Researcher: The target is a Streptomyces protein containing a group II intron maturase-specific domain, with this sequence: MTSTNTSASFQELARRINPVVAGWLNYYSRFRLWELIPFAMRINAYLVRWIRQKYKRLAAKRKALAKMQEIARRYLRMFAHWRLTATVSAVSA

The starting binder is a nanobody: QVQLQESGGGLVAAGGSLRLSCAASGNTSSILVMGWYRQAPGKERELVASILGYRITKYADSVKGRFTISRDNAKNTVYLAMASLKPEDTAVYYCAAISLFSPDGNVNRPSGYNYWGQGTQVTVSS

A model of the two together, with the target as the first chain:
């Protein structure tokens, strides 16, 4: 139903932004490690706003946040920055 | 959800050493940063040390060279080794964490940390 539509719309958005996001993650991971954290959070904030504006039933911030987290748990590879825990582990190992 | 539990606080003489531990449980795979804050009476909570991943560390100027933050590779446990303790180190020490889904990722401010322990008292007598 509407949650499947949210995932599909997110996948389309991810396709558009992932090349740019991946480039910035690669730069930060090499030169500005501590800035990876606020950078990733700003992208997540954008995604939450996008959900709230696009889906009336998810206009409440807590609902949009829960939806984003649900999608991330099921589709960790959808957005480049959602794999940041793996990136950070690899750099610090 | 992530739960944090501190241990190792206590009373120690000036010049002494103490080791704090913080064990994380729950959805620990989402944790990006762990750190220590402290709050002395009448003062604001301040960053003591943070660790990104397992090796990348940051310290408050007041503790550099005396305190060491580390993290266990096999467990989600972070440590704060405190040496050459001074009376001004007396405070409640809080373990804190930033997860992938934190709303604010400012490592240098309490608002950037979305999980907190209950605190452990460290008292340094002169």
């Amino acid at each position: 139903m509407t949650s499947t539509n949210t995932s599909a719309s997110f996948q389309e958005l991810a396709r558009r932004i992932n090349p740019v996001v991946a480039g910035w993650l690669n730069y930060y991971s090499r030169f500005r490690l501590w800035e990876l954290i606020p950078f990733a959070m700003r992208i997540n904030a954008y995604l939450v706003r996008w959900i709230r504006q696009k889906y009336k039933r998810l206009a409440a911030k807590r609902k949009a946040l829960a939806k984003m987290q649900e999608i991330a748990r099921r589709y960790l590879r959808m957005f480049a920055h959602w794999r940041l825990t793996a990136t950070v582990s690899a750099v610090s190992a | 959800q992530v739960q944090l539990q501190e241990s190792g606080g206590g009373l120690v003489a000036a010049g002494g050493s103490l080791r704090l531990s913080c064990a994380a449980s729950g959805n620990t795979s989402s944790i990006l940063v762990m750190g220590w804050y402290r709050q002395a009476p009448g003062k604001e909570r301040e960053l003591v040390a943070s660790i990104l991943g397992y090796r990348i560390t940051k310290y408050a100027d007041s503790v550099k060279g005396r305190f060491t933050i580390s993290r266990d590779n096999a467990k989600n446990t972070v440590y704060l080794a405190m040496a050459s303790l001074k009376p001004e180190d007396t405070a409640v020490y809080y373990c804190a964490a930033i997860s992938l889904f934190s709303p604010d990722g400012n490592v240098n401010r309490p608002s950037g940390y979305n999980y907190w322990g209950q605190g452990t008292q460290v008292t340094v007598s002169s």

Where do they meet?

Modeller: All structures and binding effects here are computed predictions, not experimental observations. Numbering runs sequentially along each chain rather than by an antibody scheme.

The site is mostly helical and largely hydrophobic. The binder's Val33 in CDR1, Leu52 and Ile56 in CDR2, and Val107 in CDR3 gather around target Leu33, Trp34 and Ile37. Also in CDR3, Leu100 touches target Trp82 and hydrogen-bonds through its backbone to target Asn44, while Phe101 rests against target Met68, Gln69 and Ala72. Each variant is compared with the template, the best design so far.

Researcher: What does V107L do in CDR3?

Modeller: It is predicted to weaken binding. Valine touches target Trp34, and the longer leucine reaches Ile37 too. However, binder Ser50 loses target Trp34 and binder Arg55 loses target Ser92, so the added bulk may unsettle CDR2.

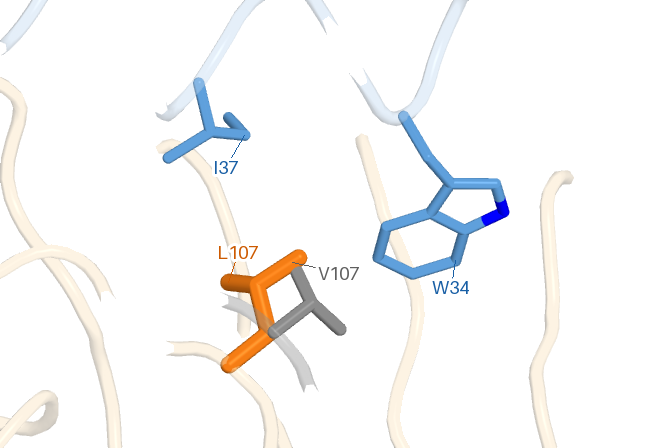
V107L, with the old side chain in gray, the new in orange, and target Trp34 and Ile37 in blue. Each close-up shows one of several predicted models, with close polar atoms joined by dashes; the text goes by what most predictions agree on, which may be fewer bonds.

Researcher: And N114D, later in that loop?

Modeller: The calculation favors it, and it becomes the template. Neither asparagine nor aspartate makes a lasting contact with the target. Binder Ile56 gains target Val91 and binder Leu32 loses target Ile37, but these changes do not clearly explain the benefit.

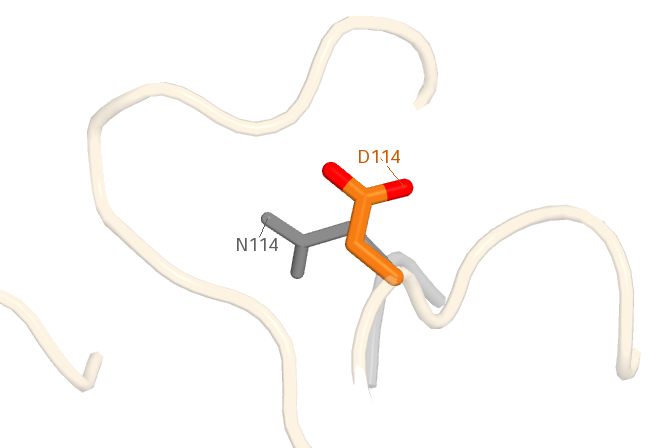
N114D, with no target residue near enough to show.

Researcher: How does L100F in CDR3 fare?

Modeller: It is predicted to impair binding severely. Phenylalanine keeps leucine's contacts with target Asn44 and Trp82 and adds Ala40, His81, Leu84 and Thr85. Meanwhile, binder Leu32, Tyr54 and Ile56 lose target Leu84, Ser89 and Val91, respectively. The ring may make room for itself at the expense of the other loops.

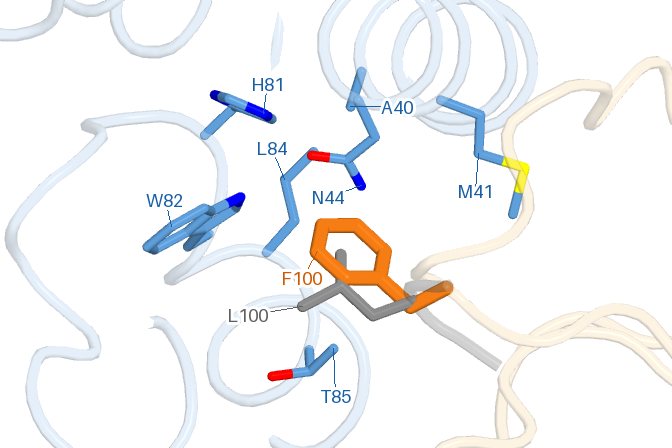
L100F among target Ala40, Asn44, His81, Trp82, Leu84 and Thr85.

Researcher: What about V33R in CDR1 with F101R and V107D in CDR3?

Modeller: This variant is strongly disfavored by the calculation and has no reliable placement on the target. In the template, both valines touch target Trp34, Val33 also meets target Ile37, and Phe101 lies against target Met68, Gln69 and Ala72. Burying charges on these surfaces is probably costly, though no single replacement can be blamed.

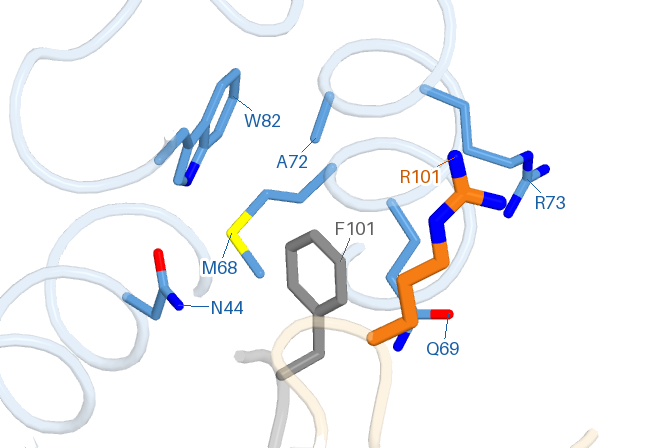
F101R laid onto the template's pose, near target Met68, Gln69, Ala72 and Arg73.

Researcher: Suppose S30H in CDR1 comes with S99W and L100I in CDR3?

Modeller: Together they are predicted to weaken binding greatly. Binder residue 30 trades a faint contact with target Thr85 for faint ones with Ala72, Leu76 and Trp82. Trp99 reaches target Gln69, where serine only grazes Met41. Ile100 keeps the backbone bond to target Asn44 but loses Trp82, and binder Val33 loses target Trp34. Extra bulk may distort CDR3, but the effects cannot be separated.

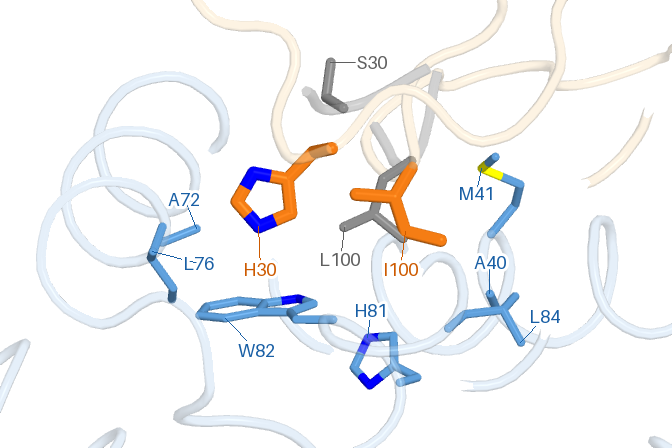
L100I and S30H, with target Met41, Ala72, Leu76 and Trp82.

Researcher: What happens with S99L alone?

Modeller: It is predicted to be deleterious. Leucine, like serine, only brushes target Met41, so it adds hydrophobic surface with little of the target to cover it. Binder Leu32 gains target Ile37 and binder Phe101 gains target Asn44 and Trp82, which does not explain the decline. The loop itself may prefer a small residue here.

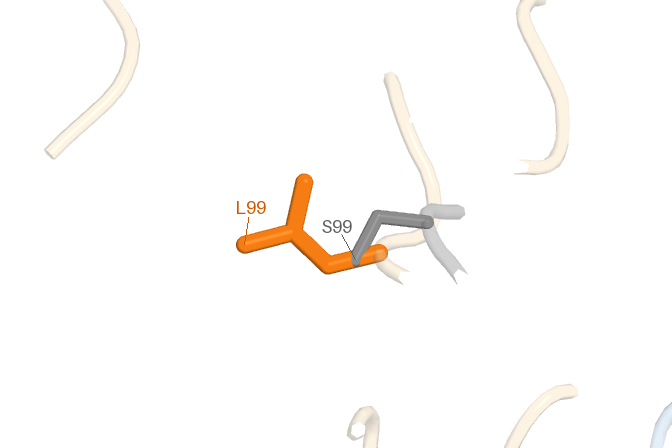
S99L, with no target residue within drawing distance.

Researcher: And T57L in CDR2 with F101Y and D104I in CDR3?

Modeller: The combination is predicted to impair binding sharply, leaving the bound arrangement uncertain. In the template, Thr57 skims target Trp34 and Asp104 skims target Pro38 and Met41, while Phe101 sits against target Met68, Gln69 and Ala72. Tyrosine's hydroxyl may fit poorly there, but either accompanying replacement could be responsible.

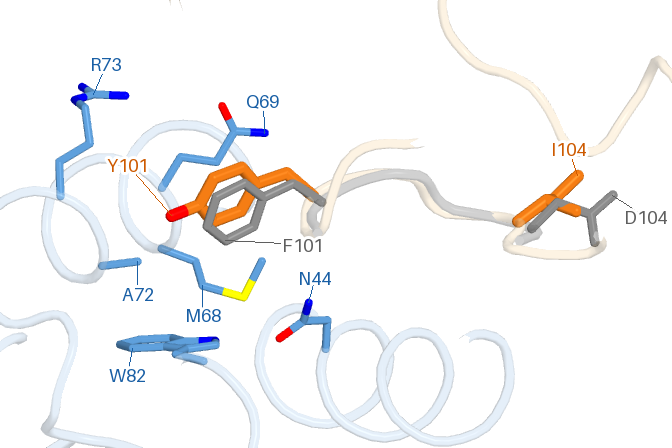
F101Y and D104I laid onto the template's pose, near target Asn44, Met68, Gln69 and Ala72.

Researcher: What of S30N, I56L and I98A, one in each CDR?

Modeller: The calculation strongly disfavors them. Asn30, like serine, hardly meets target Thr85. Leu56 keeps target Leu33 but loses Trp34 and Val91, and residue 98 swaps a marginal contact with target Ile37 for one with Met41. Binder Val107 also leaves target Trp34 for Met41. Poorer coverage of that tryptophan is a plausible shared cost.

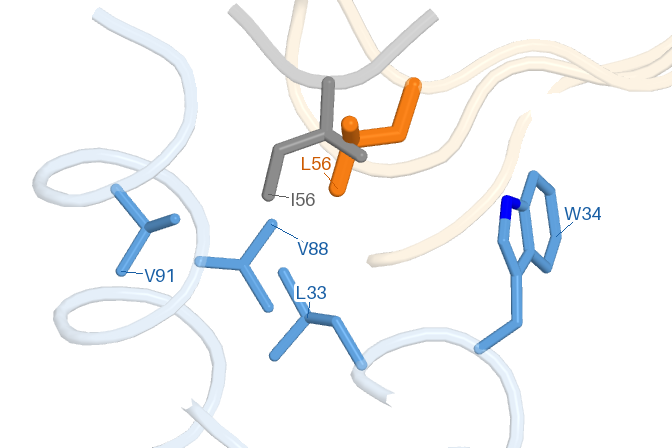
I56L beside target Leu33, Trp34, Val88 and Val91.

Researcher: How about F101H by itself?

Modeller: It is predicted to weaken binding greatly, and no dependable pose emerges. Histidine is also aromatic, but smaller and more polar. The surface formed by target Met68, Gln69 and Ala72 seems to suit phenylalanine's particular shape and nonpolar character.

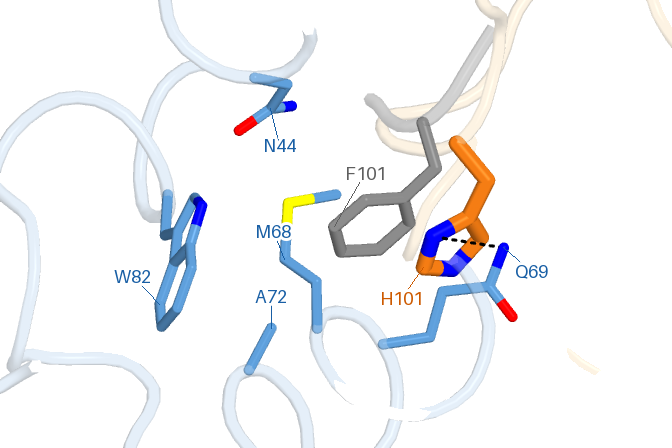
F101H with target Asn44, Met68, Gln69, Ala72 and Trp82.

Researcher: What does T57I do in CDR2?

Modeller: It is predicted to be neutral, so the template keeps threonine. Both residues only graze target Trp34, and both branch at the beta carbon, which may explain the tolerance.

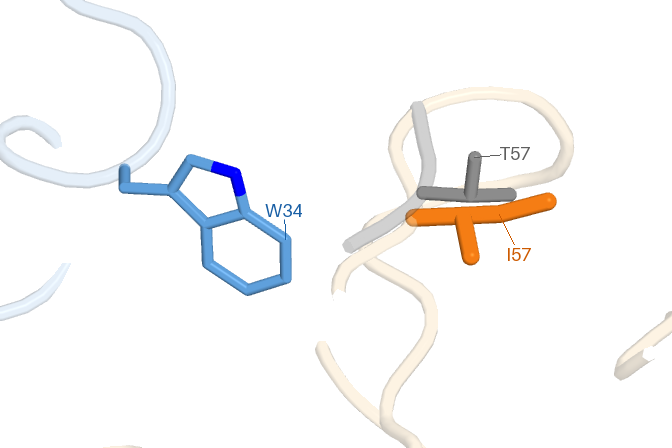
T57I near target Trp34.

Researcher: And Y54D in the same loop?

Modeller: That replacement is predicted to impair binding. Tyrosine lies against target Ser89, whereas the short, charged aspartate scarcely reaches Ser92. Binder Ile56 also loses target Val91, and binder Phe101 loses target Met68. The broad ring probably helps seat this edge of the interface.

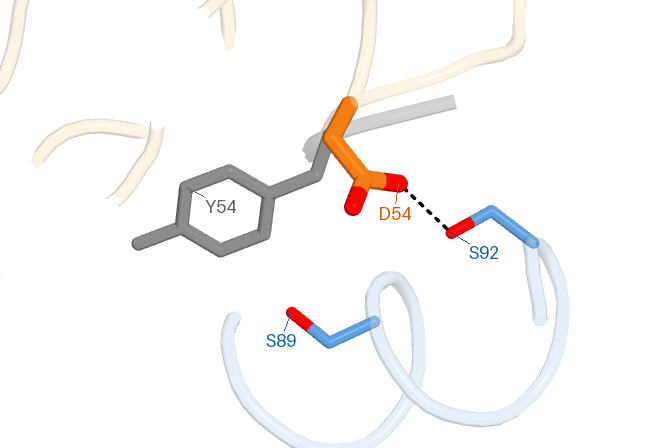
Y54D beside target Ser89 and Ser92.

Researcher: What if CDR2 takes L52Y, G53I and K58D together?

Modeller: They are predicted to be highly deleterious, and the binder cannot be placed with confidence. In the template, Leu52 nestles among target Leu33, Trp34, Ile37 and Val88, Gly53 just meets target Val88 and Ser89, and Lys58 lies along target Trp34. Larger residues at 52 and 53 may crowd the patch, while aspartate lacks lysine's long aliphatic stem. Their individual shares are unknown.

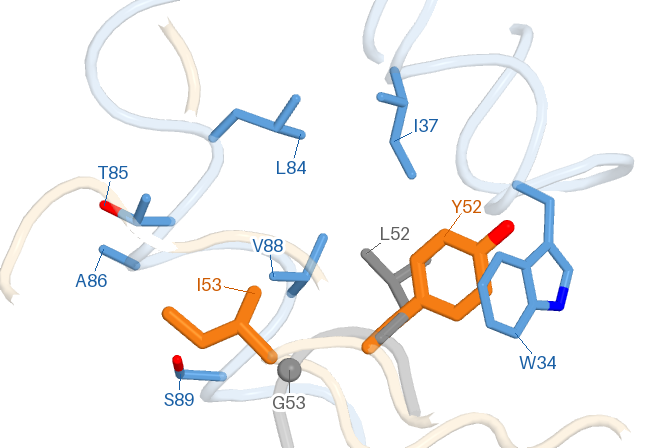
L52Y and G53I laid onto the template's pose, with target Trp34, Ile37, Val88 and Ser89.

Researcher: How does I31N in CDR1 compare?

Modeller: It is disfavored by the calculation. Isoleucine lightly touches target Thr85 and asparagine lightly touches Trp82, yet the whole binder shifts. Its Leu32 loses target Leu84 and Thr85, and its Leu52 loses target Leu33, despite some gains elsewhere. Ile31 may support the loop shape that positions its neighbors.

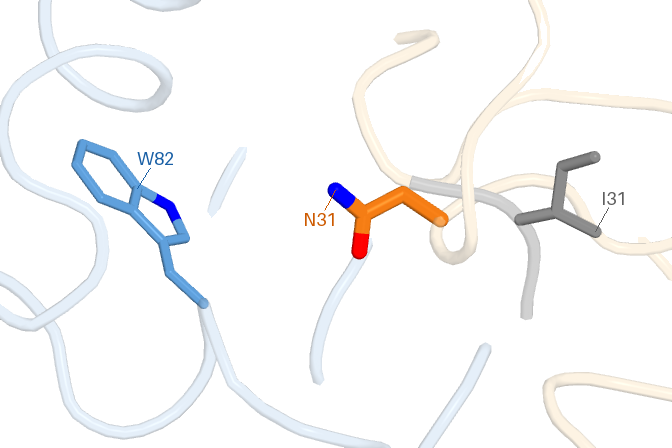
I31N near target Trp82.

Researcher: And G105D in CDR3?

Modeller: This is predicted to weaken binding. Glycine skirts target Ile37, Pro38 and Met41, while aspartate finds no steady partner. Binder Ile98 gains target Met41, but binder Val107 loses target Trp34. Glycine may permit a close turn that aspartate disturbs.

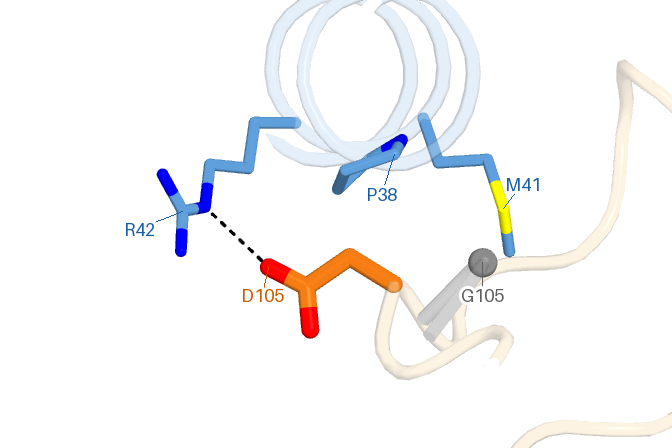
G105D, with the old binder laid onto the new pose, near target Pro38, Met41 and Arg42.

Researcher: What about L52V and R55I in CDR2 with S102L in CDR3?

Modeller: The calculation heavily disfavors this variant and gives it no trustworthy pose. Valine may be too short to fill leucine's place among target Leu33, Trp34, Ile37 and Val88. But the variant also replaces Arg55, which rests on target Ser92 and Ala93, and enlarges Ser102 beside target Met41, so the cause is unresolved.

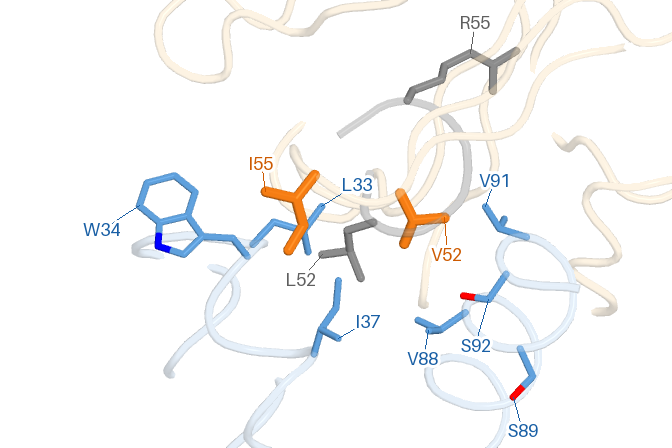
L52V and R55I with target Leu33, Trp34, Ile37, Val88 and Ser92.

Researcher: What about S29R and S30E in CDR1 with L100P in CDR3?

Modeller: These are predicted to strengthen binding, and they join N114D in the template. Both serines only graze target Thr85. Now Arg29 lies against target Leu76 and makes a backbone hydrogen bond to Thr85, while Glu30 forms a salt bridge with target Arg73. Pro100 gives up leucine's contact with target Trp82 but keeps the bond to Asn44, and may stiffen the loop.

Binder Tyr54 and Phe101 gain backbone hydrogen bonds to target Ser92 and Gln69, respectively, though some packing is lost, including binder Val33 on target Trp34. The credit belongs to the replacements as a group.

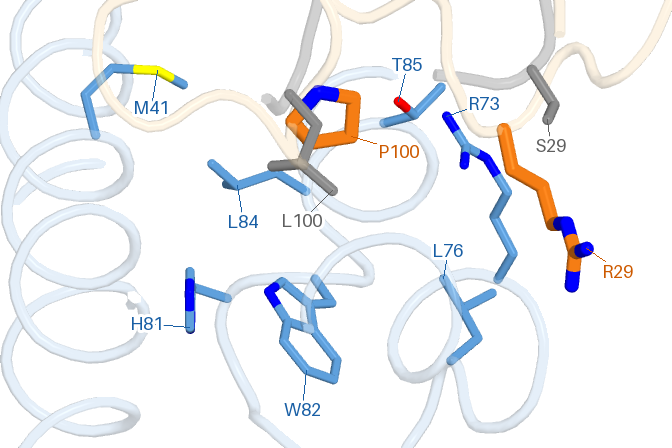
L100P and S29R with target Met41, Arg73, Leu76, Trp82 and Thr85.

Researcher: How does P103R in CDR3 fare?

Modeller: It is predicted to impair binding severely, with no convincing bound arrangement. Proline fits against target Asn44, Ala45 and Leu65. A long, charged arginine probably sacrifices both that compact fit and the ring's restraint on the backbone.

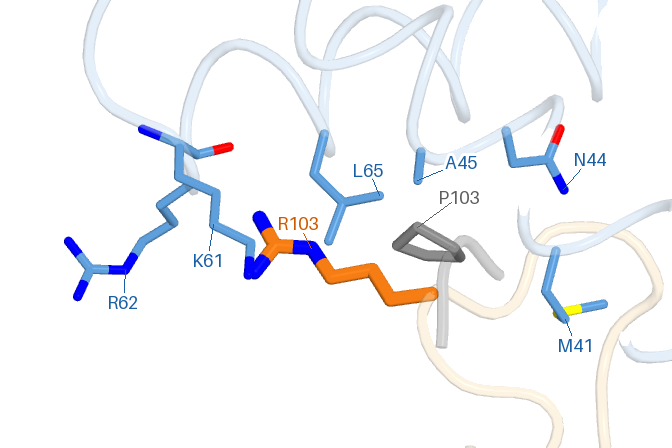
P103R laid onto the template's pose, near target Asn44, Ala45, Lys61, Arg62 and Leu65.

Researcher: And R55T in CDR2 with F101W and V107R in CDR3?

Modeller: The set is predicted to be strongly deleterious, and its pose is uncertain. In this template, Arg55 only brushes target Ser92 and Ala93, Phe101 sits among target Ala72, Arg73, Leu76 and Trp82, and Val107 touches target Trp34. Tryptophan may overfill phenylalanine's space and arginine may suit valine's poorly, but neither effect is isolated.

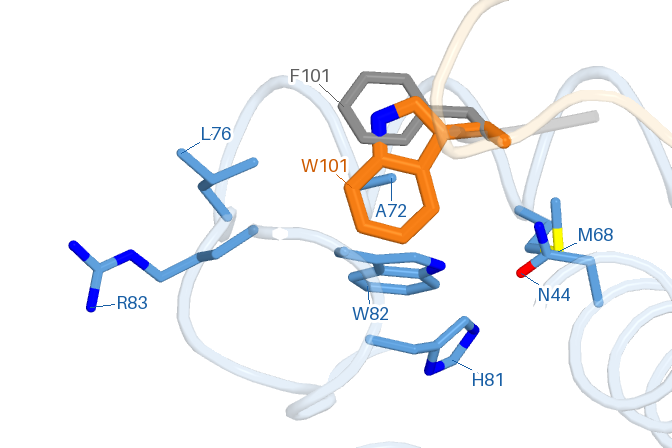
F101W laid onto the template's pose, among target Met68, Ala72, Leu76 and Trp82.

Researcher: What does S99K do in CDR3?

Modeller: It is predicted to weaken binding greatly. Lysine, like serine, hardly contacts target Met41, but the binder moves. Its Val33 and Ser50 gain target Trp34, while its Arg29 loses target Leu76 and Thr85 and its Glu30 no longer packs against target Arg73. As with leucine, a larger residue here may disturb the loop.

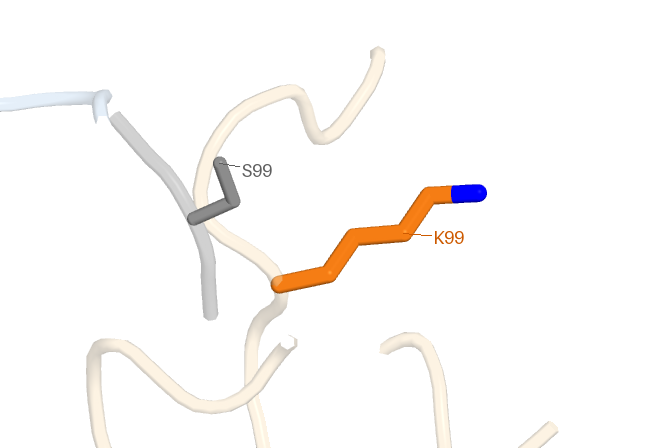
S99K, with no target residue close enough to appear.

Researcher: Which design comes out best overall?

Modeller: The one carrying S29R, S30E, L100P and N114D: QVQLQESGGGLVAAGGSLRLSCAASGNTREILVMGWYRQAPGKERELVASILGYRITKYADSVKGRFTISRDNAKNTVYLAMASLKPEDTAVYYCAAISPFSPDGNVNRPSGYDYWGQGTQVTVSS

These replacements are predicted to improve binding greatly over the start, and the interface is modelled with confidence.

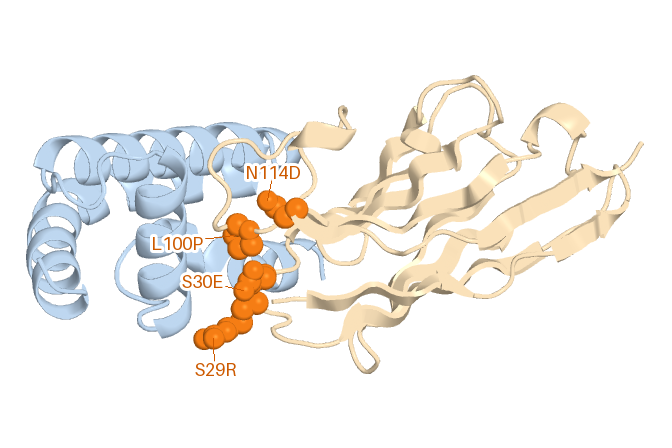
The final complex, with the target pale blue, the binder pale orange, and the side chains changed by S29R, S30E, L100P and N114D as orange spheres.

Researcher: What does this target want from a binder?

Modeller: The predictions favor closely fitted aliphatic side chains around target Leu33, Trp34, Ile37 and Val88, supplied by binder Leu32, Val33, Leu52, Ile56 and Val107, with Lys58 alongside. At the edge, they prefer the ring of binder Tyr54 to aspartate against target Ser89.

In CDR3, they favor phenylalanine at 101 against target Ala72, Leu76 and Trp82, compact proline at 103 against target Ala45 and Leu65, and backbone hydrogen bonds from Pro100 and Ser102 to target Asn44. Binder Arg29 and Glu30, reaching target Leu76 and Arg73, are favored together with Pro100, while Asp114 is favored without a steady contact.

The predictions argue against making binder Ile31 or Phe101 polar, charging Pro103, or enlarging Ser99, Gly105 or Val107. They also warn against choosing a side chain just because it touches more of the target: phenylalanine at 100 and leucine at 107 both do, yet contacts are lost elsewhere and both are predicted to weaken binding.